# Designing a nanobody against a dual specificity phosphatase

The target is dual specificity protein phosphatase 13-like from Cyprininae, or possibly one domain of it. The site is a mostly helical surface bordered by strands, with aromatic, aliphatic and charged side chains.

Target sequence: CFNSCILSICRSVANDRFSVWKLGITRVLNAAHGKMHCQGSHQFYGSTVEYYGVPADDSPSFNLSVYFHPCADYIKEVLSSPGERVLVHCAVGVSRSASLVLAYLMIHQHLSLLEAIKTVKEHRWIFPNRGFLKQLRALDATLR

Starting binder, a 112-residue nanobody: EVQLVESGGGLVQAGGSLRLSCVASGIILSKSVNAWYRQPPGNERDWVATISKTGTSYADSVKGRFTVSRDNAKNTLYLQMNSLEPEDTATYYCWDMRGGIWGQGTLVTVSS

Structure prediction before any mutation:
Amino acid sequence: CFNSCILSICRSVANDRFSVWKLGITRVLNAAHGKMHCQGSHQFYGSTVEYYGVPADDSPSFNLSVYFHPCADYIKEVLSSPGERVLVHCAVGVSRSASLVLAYLMIHQHLSLLEAIKTVKEHRWIFPNRGFLKQLRALDATLR
Amino acid sequence: EVQLVESGGGLVQAGGSLRLSCVASGIILSKSVNAWYRQPPGNERDWVATISKTGTSYADSVKGRFTVSRDNAKNTLYLQMNSLEPEDTATYYCWDMRGGIWGQGTLVTVSS
Repeated sequence: CFNSCILSICRSVANDRFSVWKLGITRVLNAAHGKMHCQGSHQFYGSTVEYYGVPADDSPSFNLSVYFHPCADYIKEVLSSPGERVLVHCAVGVSRSASLVLAYLMIHQHLSLLEAIKTVKEHRWIFPNRGFLKQLRALDATLR
Repeated sequence: EVQLVESGGGLVQAGGSLRLSCVASGIILSKSVNAWYRQPPGNERDWVATISKTGTSYADSVKGRFTVSRDNAKNTLYLQMNSLEPEDTATYYCWDMRGGIWGQGTLVTVSS
């Protein structure tokens, strides 16, 4: 499984078209679609980047878990396609997008929540909020 | 105007079968990831099934009993529900990722 890396959970890269181009990113999943400080759209990235948005709030009361499986399936679809790279981001880059990446690793790479957190932390800092962590723990329990 | 409309819900006996439909207008389902969800009375909305270009996936509670499919010519998403149990009683919703929208739901009641 040598091409299964998820490229980035990074808001500054997402807002910089040159950085997106330089990293070879072809797909964007914006976990903060339509929220303050998030500028992503199909028009922003042009025709070479496919854009999908999830309108998540970074609030412990927001039910992000309804998006875990569909977004994980999408990430798997992109990473299964040769030459495709996906950027998963949100406004802050440590909670919403991180939670979707963790869910992908748990569902499709069969990692426990702890293993998924360890894997992502090797590359960047993440801090899912308390509500998202509770939702991820519930997912972990159902995947056992 | 983008719209998803579910139909096919109703009352069915335990062990029975039902097929739900979700007709889309204003969007093309085959270009997106689609999903079915259900909300049991008094509970949170739960994920049921997903269909994408590369395949399908199912919640453990419905594997082997439910099948998601779509008809691209009719722009319609389907959920075939077999071996229904009272615990499957819920309002069922379709969802489209690219459009970011939900349908209004269709009620399924499974009686013993």

Numbering runs sequentially along each chain, without an antibody scheme. All structures and binding effects here are a model's predictions, not measurements. Each trial modifies the incumbent, the best design so far.

## 1. S57M

Does S57M make the binder stick better to the target?

No, predicted binding worsens, and S57 stays. This CDR2 serine hydrogen-bonds to target D73, whereas the methionine variant cannot be placed reliably. Methionine's side chain has no donor to offer the carboxylate, which may explain the loss.

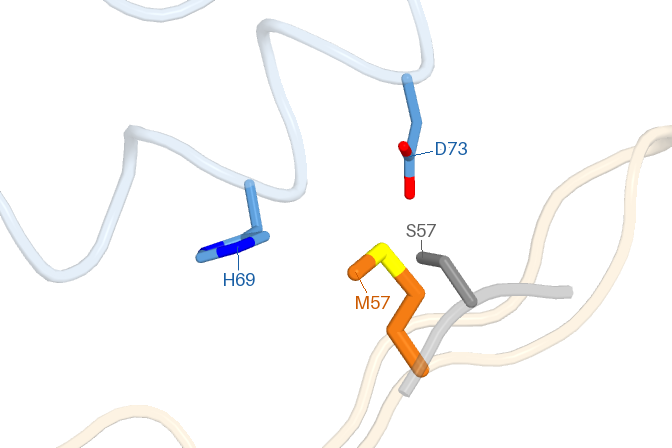
S57M is shown with the old side chain gray, the new one orange, and target H69 and D73 blue. Throughout, dashed lines are the polar contacts of just the one model drawn; the description keeps to bonds found in a majority of the models.

## 2. S52N and T54H

What is the outcome of making S52N and T54H together?

A predicted improvement, and both CDR2 replacements are carried forward. Binder S52 only grazes target E77, while N52 hydrogen-bonds to it. Binder T54 rests against E77, while H54 packs against and hydrogen-bonds to both E77 and target R27.

The pose also shifts: binder V33 moves from target Y74 to Y52, and binder K53 gains a salt bridge to target E50. Better polar pairing around E77 plausibly helps, but neither replacement can take the credit alone.

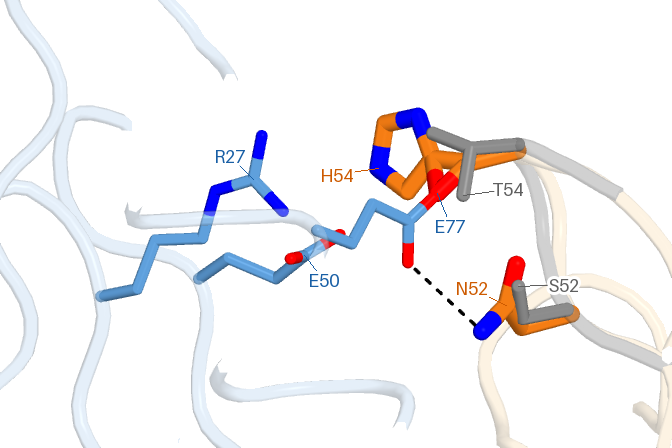
S52N and T54H appear with target R27, E50 and E77, the old binder laid onto the new pose.

## 3. N52D

How would you describe the impact of N52D on binding?

Negative, the model suggests, so N52 remains. The binder's asparagine hydrogen-bonds to target E77, but aspartate yields no trustworthy pose. Although similar in size, it exchanges an amide donor for a negative charge that probably repels the glutamate.

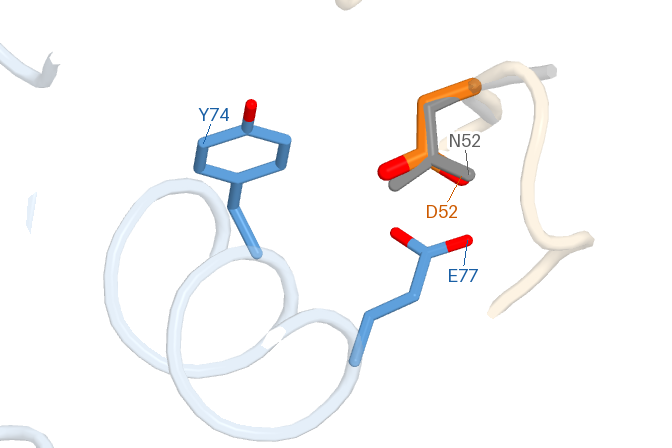
The N52D variant is laid onto the earlier pose, beside target Y74 and E77.

## 4. V33L

True or false: relative to the incumbent, V33L favors binding?

True, as predicted, and L33 joins the incumbent. In CDR1, valine touches target Y52, whereas leucine lies against target P70, D73 and Y74. Its extra reach probably fits this helical surface better.

The pose shifts again, adding hydrogen bonds from the binder's K31 backbone, E44 and T50 to target Y52, N63 and D73, respectively. Binder K53 loses its salt bridge to target E50, and binder H54 its hydrogen bond to target R27.

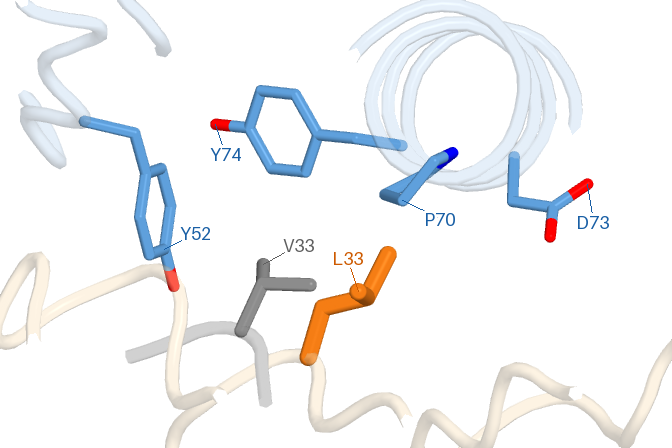
V33L is shown with target Y52, P70, D73 and Y74.

## 5. L33D

Does the L33D variant bind more tightly than the incumbent?

No, predicted binding is far weaker, and L33 stays. The binder's leucine covers target P70, D73 and Y74, while aspartate leaves the placement uncertain. It likely sacrifices nonpolar packing and brings a like charge near D73.

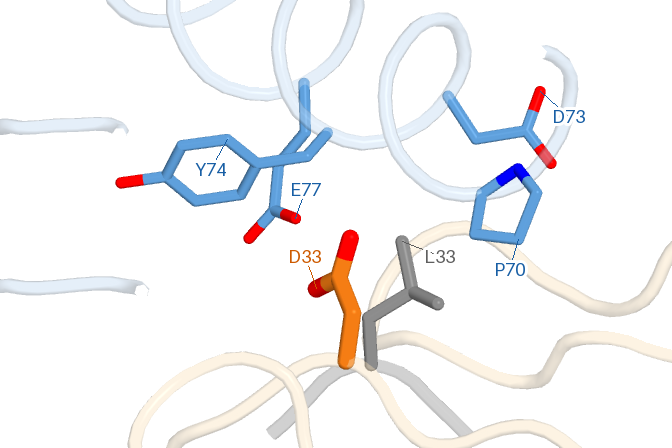
L33D appears beside target P70, D73, Y74 and E77.

## 6. R98K

If we make R98K, do we lose affinity?

No, computed affinity is about the same, and the incumbent keeps R98. This CDR3 arginine leans on target Y52 and forms a salt bridge with target E50. Lysine retains only the Y52 contact, suggesting that the bridge contributes little.

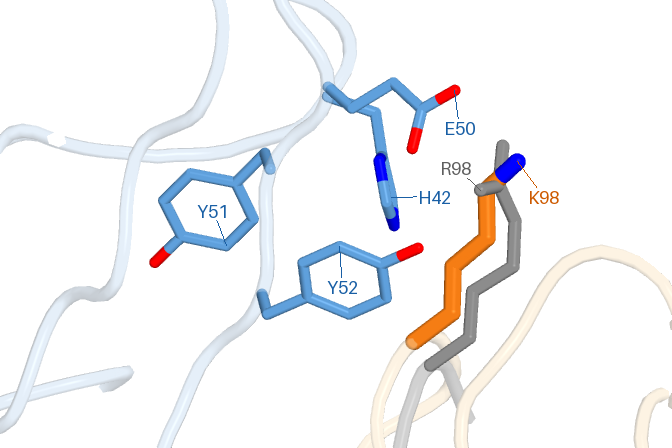
R98K is drawn with target H42, E50, Y51 and Y52.

## 7. S57R

Does S57R help the binder hold the target?

Yes, it improves predicted binding, and R57 is carried forward. The binder's serine hydrogen-bonds to target D73. Arginine forms a salt bridge there, hydrogen-bonds to target H69, and packs against both and target H108. A long side chain with a positive tip seems suited to engaging the acid and its neighbors together.

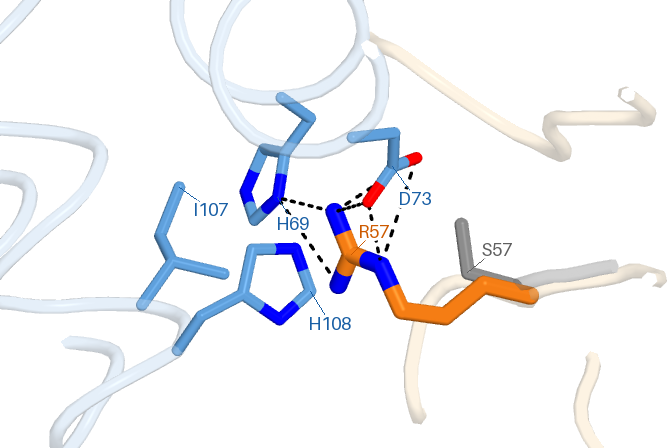
S57R is shown among target H69, D73, I107 and H108.

## 8. L33R

What does L33R do to binding?

It brings a large predicted reduction, so L33 remains. Leucine's contacts with target P70, D73 and Y74 give way to arginine's packing against target Y52 and Y74 and a salt bridge to E77.

New hydrogen bonds form elsewhere, but binder T50 loses target D73, and binder Y37 loses target P70. The gains apparently cannot repay the disturbed fit along the helix.

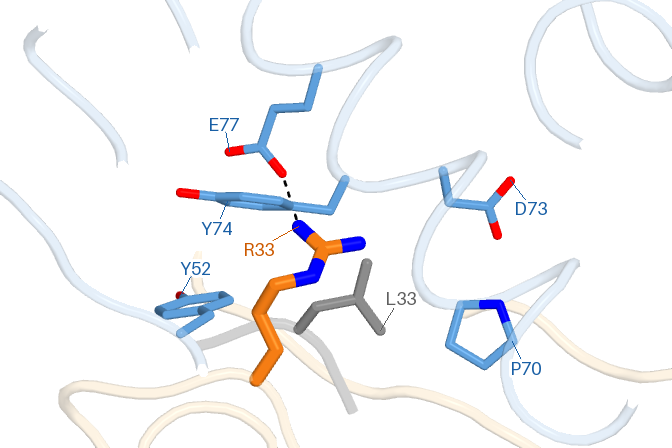
L33R appears with target Y52, P70, D73, Y74 and E77.

## 9. R57L

What impact should we expect from R57L?

A strongly negative one, by prediction, and R57 stays. The binder's arginine engages target H69, D73 and H108, but the leucine variant finds no convincing pose. As with methionine earlier, a nonpolar side chain probably leaves D73 short of a partner.

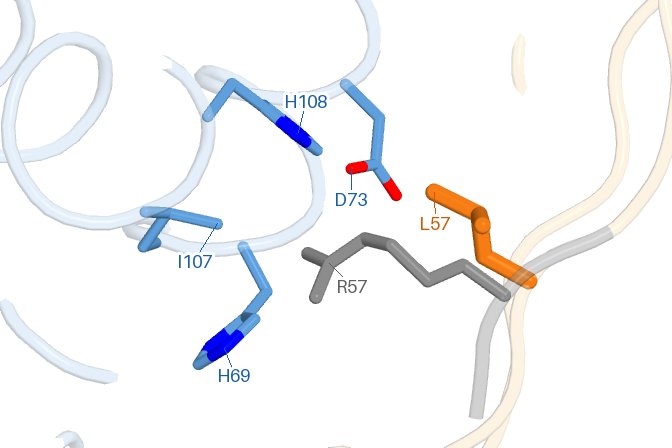
R57L is drawn beside target H69, D73, I107 and H108.

## 10. S32V and M97F

True or false: S32V and M97F together favor binding?

False; modelled binding is far worse, and neither is kept. Binder position 32, in CDR1, only brushes target Y52 with either side chain. In CDR3, M97 nestles against target Y52, C71 and Y74; phenylalanine keeps these and adds P70.

Meanwhile, binder H54 loses its hydrogen bond to the target's E77 backbone. The rigid ring may fit awkwardly, but this trial cannot separate the replacements.

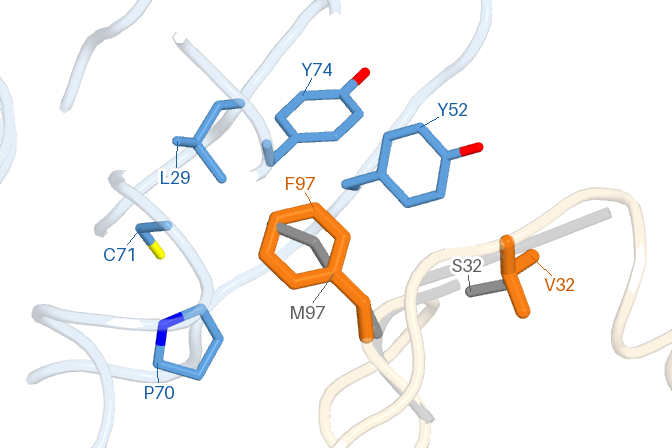
S32V and M97F appear with target L29, Y52, P70, C71 and Y74.

## 11. R57Y

Is the R57Y variant a tighter binder than the incumbent?

No, it is predicted to be much weaker, so R57 remains. Tyrosine still touches target D73 and H108, but lacks arginine's salt bridge and its contacts with target H69. Packing alone seems insufficient here.

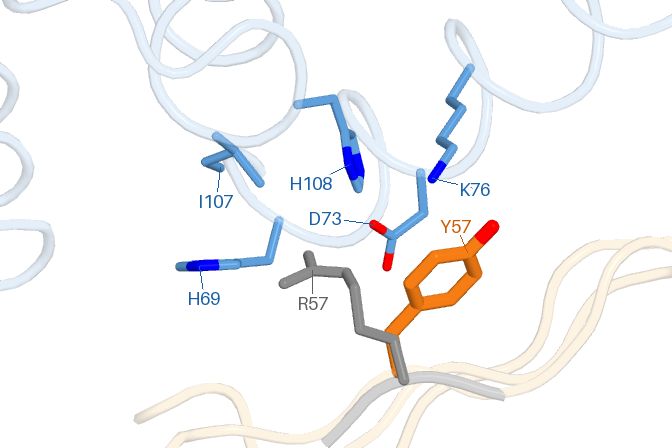
R57Y is shown with target H69, D73, K76, I107 and H108.

## 12. M97A

Do we lose affinity with M97A?

Yes, predicted affinity falls sharply, and M97 stays. The binder's methionine sits against target Y52, C71 and Y74, while the alanine variant has no dependable placement. A methyl group is presumably too short to fill this hydrophobic patch.

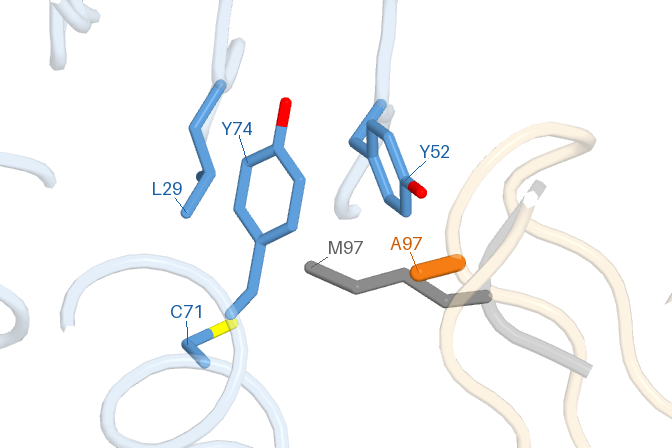
M97A is drawn with target L29, Y52, C71 and Y74.

## 13. K53R

Would K53R make the binder stick better?

No, predicted binding stays roughly where it is, and K53 is retained. This CDR2 lysine rests on target E77, with which arginine forms a salt bridge. Both sit near the positive target R27, which may limit the benefit.

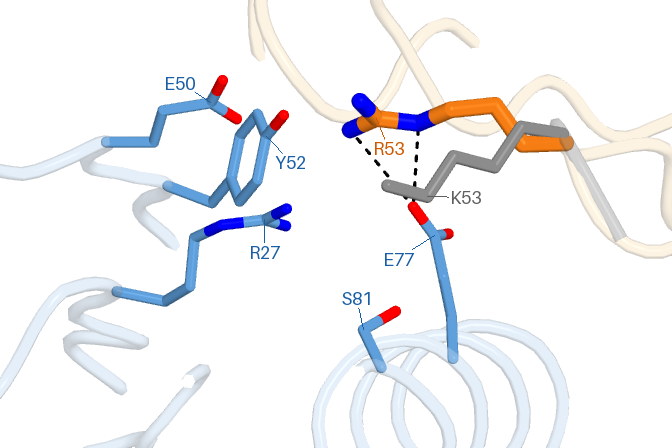
K53R appears among target R27, E50, Y52, E77 and S81.

## 14. L33M

What is the binding outcome of L33M?

A large computed reduction, so L33 stays. Leucine's fit against target P70, D73 and Y74 gives way to an uncertain pose. Since methionine is also nonpolar and similar in size, leucine's branched shape may matter, though the contacts do not settle this.

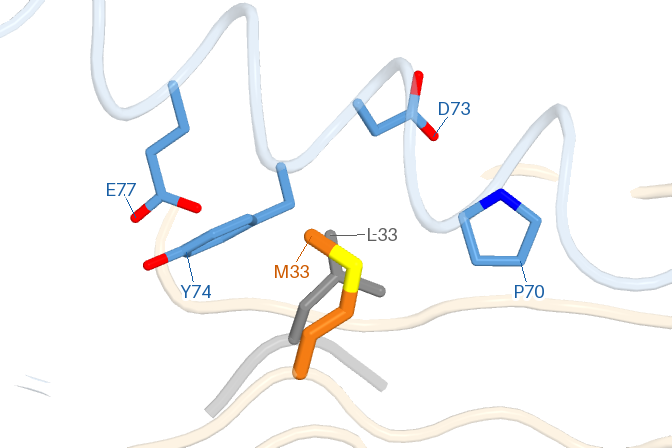
L33M is shown beside target P70, D73, Y74 and E77.

## 15. N52H

How does N52H affect binding?

Very unfavorably, in the model, and N52 remains. Histidine touches target E77 without making asparagine's hydrogen bond. Binder K53 also loses its packing against E77, binder H54 its bond to that residue's backbone, and binder E44 its bond to target N63. The bulkier ring may unsettle the surrounding interface.

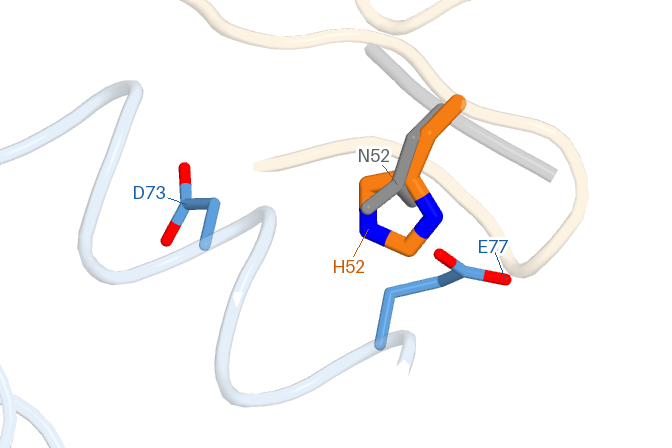
N52H is drawn with target D73 and E77.

## 16. M97F

True or false: M97F on its own favors binding?

False; it strongly disfavors predicted binding even without S32V, so M97 stays. Phenylalanine keeps methionine's contacts with target Y52, C71 and Y74 and adds L29, while binder R57 stops packing against target H69. These small changes do not fully explain the drop, but the patch may need a flexible side chain.

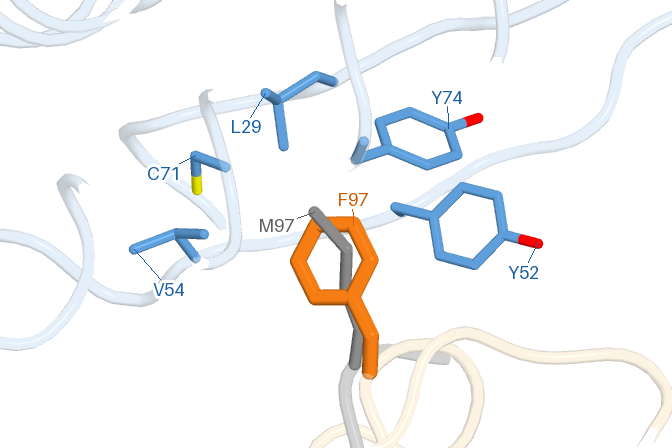
M97F appears with target L29, Y52, V54, C71 and Y74.

## 17. S32N

Does the S32N variant bind more tightly than the incumbent?

No, predicted binding is essentially unchanged, and S32 is kept. Serine and asparagine both merely skim target Y52, so this binder side chain probably contributes little.

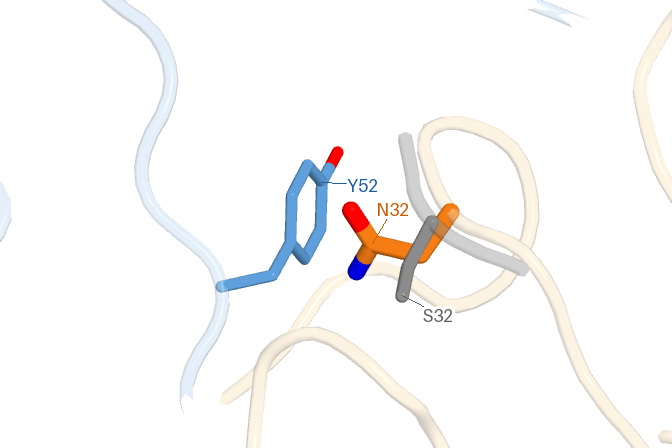
S32N is shown beside target Y52.

## What does this target want from a binder?

The best design overall carries V33L, S52N, T54H and S57R: EVQLVESGGGLVQAGGSLRLSCVASGIILSKSLNAWYRQPPGNERDWVATINKHGTRYADSVKGRFTVSRDNAKNTLYLQMNSLEPEDTATYYCWDMRGGIWGQGTLVTVSS

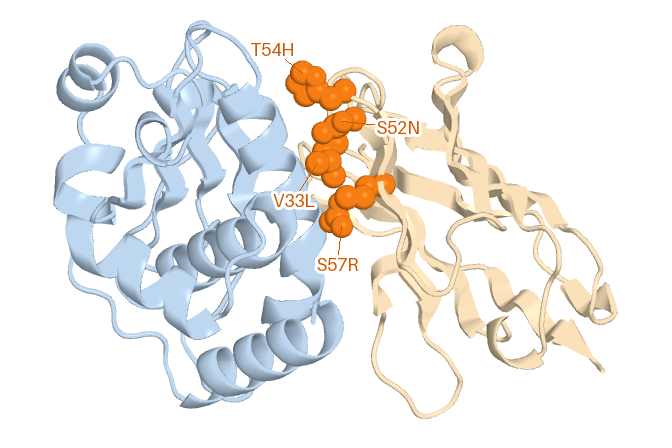
The whole final complex shows the target in pale blue and the binder in pale orange, with side chains that differ from the start as orange spheres.

This design is predicted to bind far better than the start, with moderate confidence in its interface.

The predictions favor a closely fitted nonpolar center: leucine at binder position 33 against target P70, D73 and Y74, and methionine at binder 97 against target Y52, C71 and Y74. Binder Y37, W47 and W95 add aromatic packing around target P70, although no trial tests them.

Around that center, they favor hydrogen-bond donors facing the target's acids: binder R57 for D73, and binder N52 for E77, alongside H54, whose separate contribution is unknown. The binder tolerates S32N, K53R and R98K without predicted gain.

They disfavor charge or methionine at binder 33, alanine or phenylalanine at 97, aspartate or histidine at 52, and nonpolar or aromatic side chains at 57. An added contact or salt bridge is no assurance of better predicted binding, especially when the surrounding fit suffers.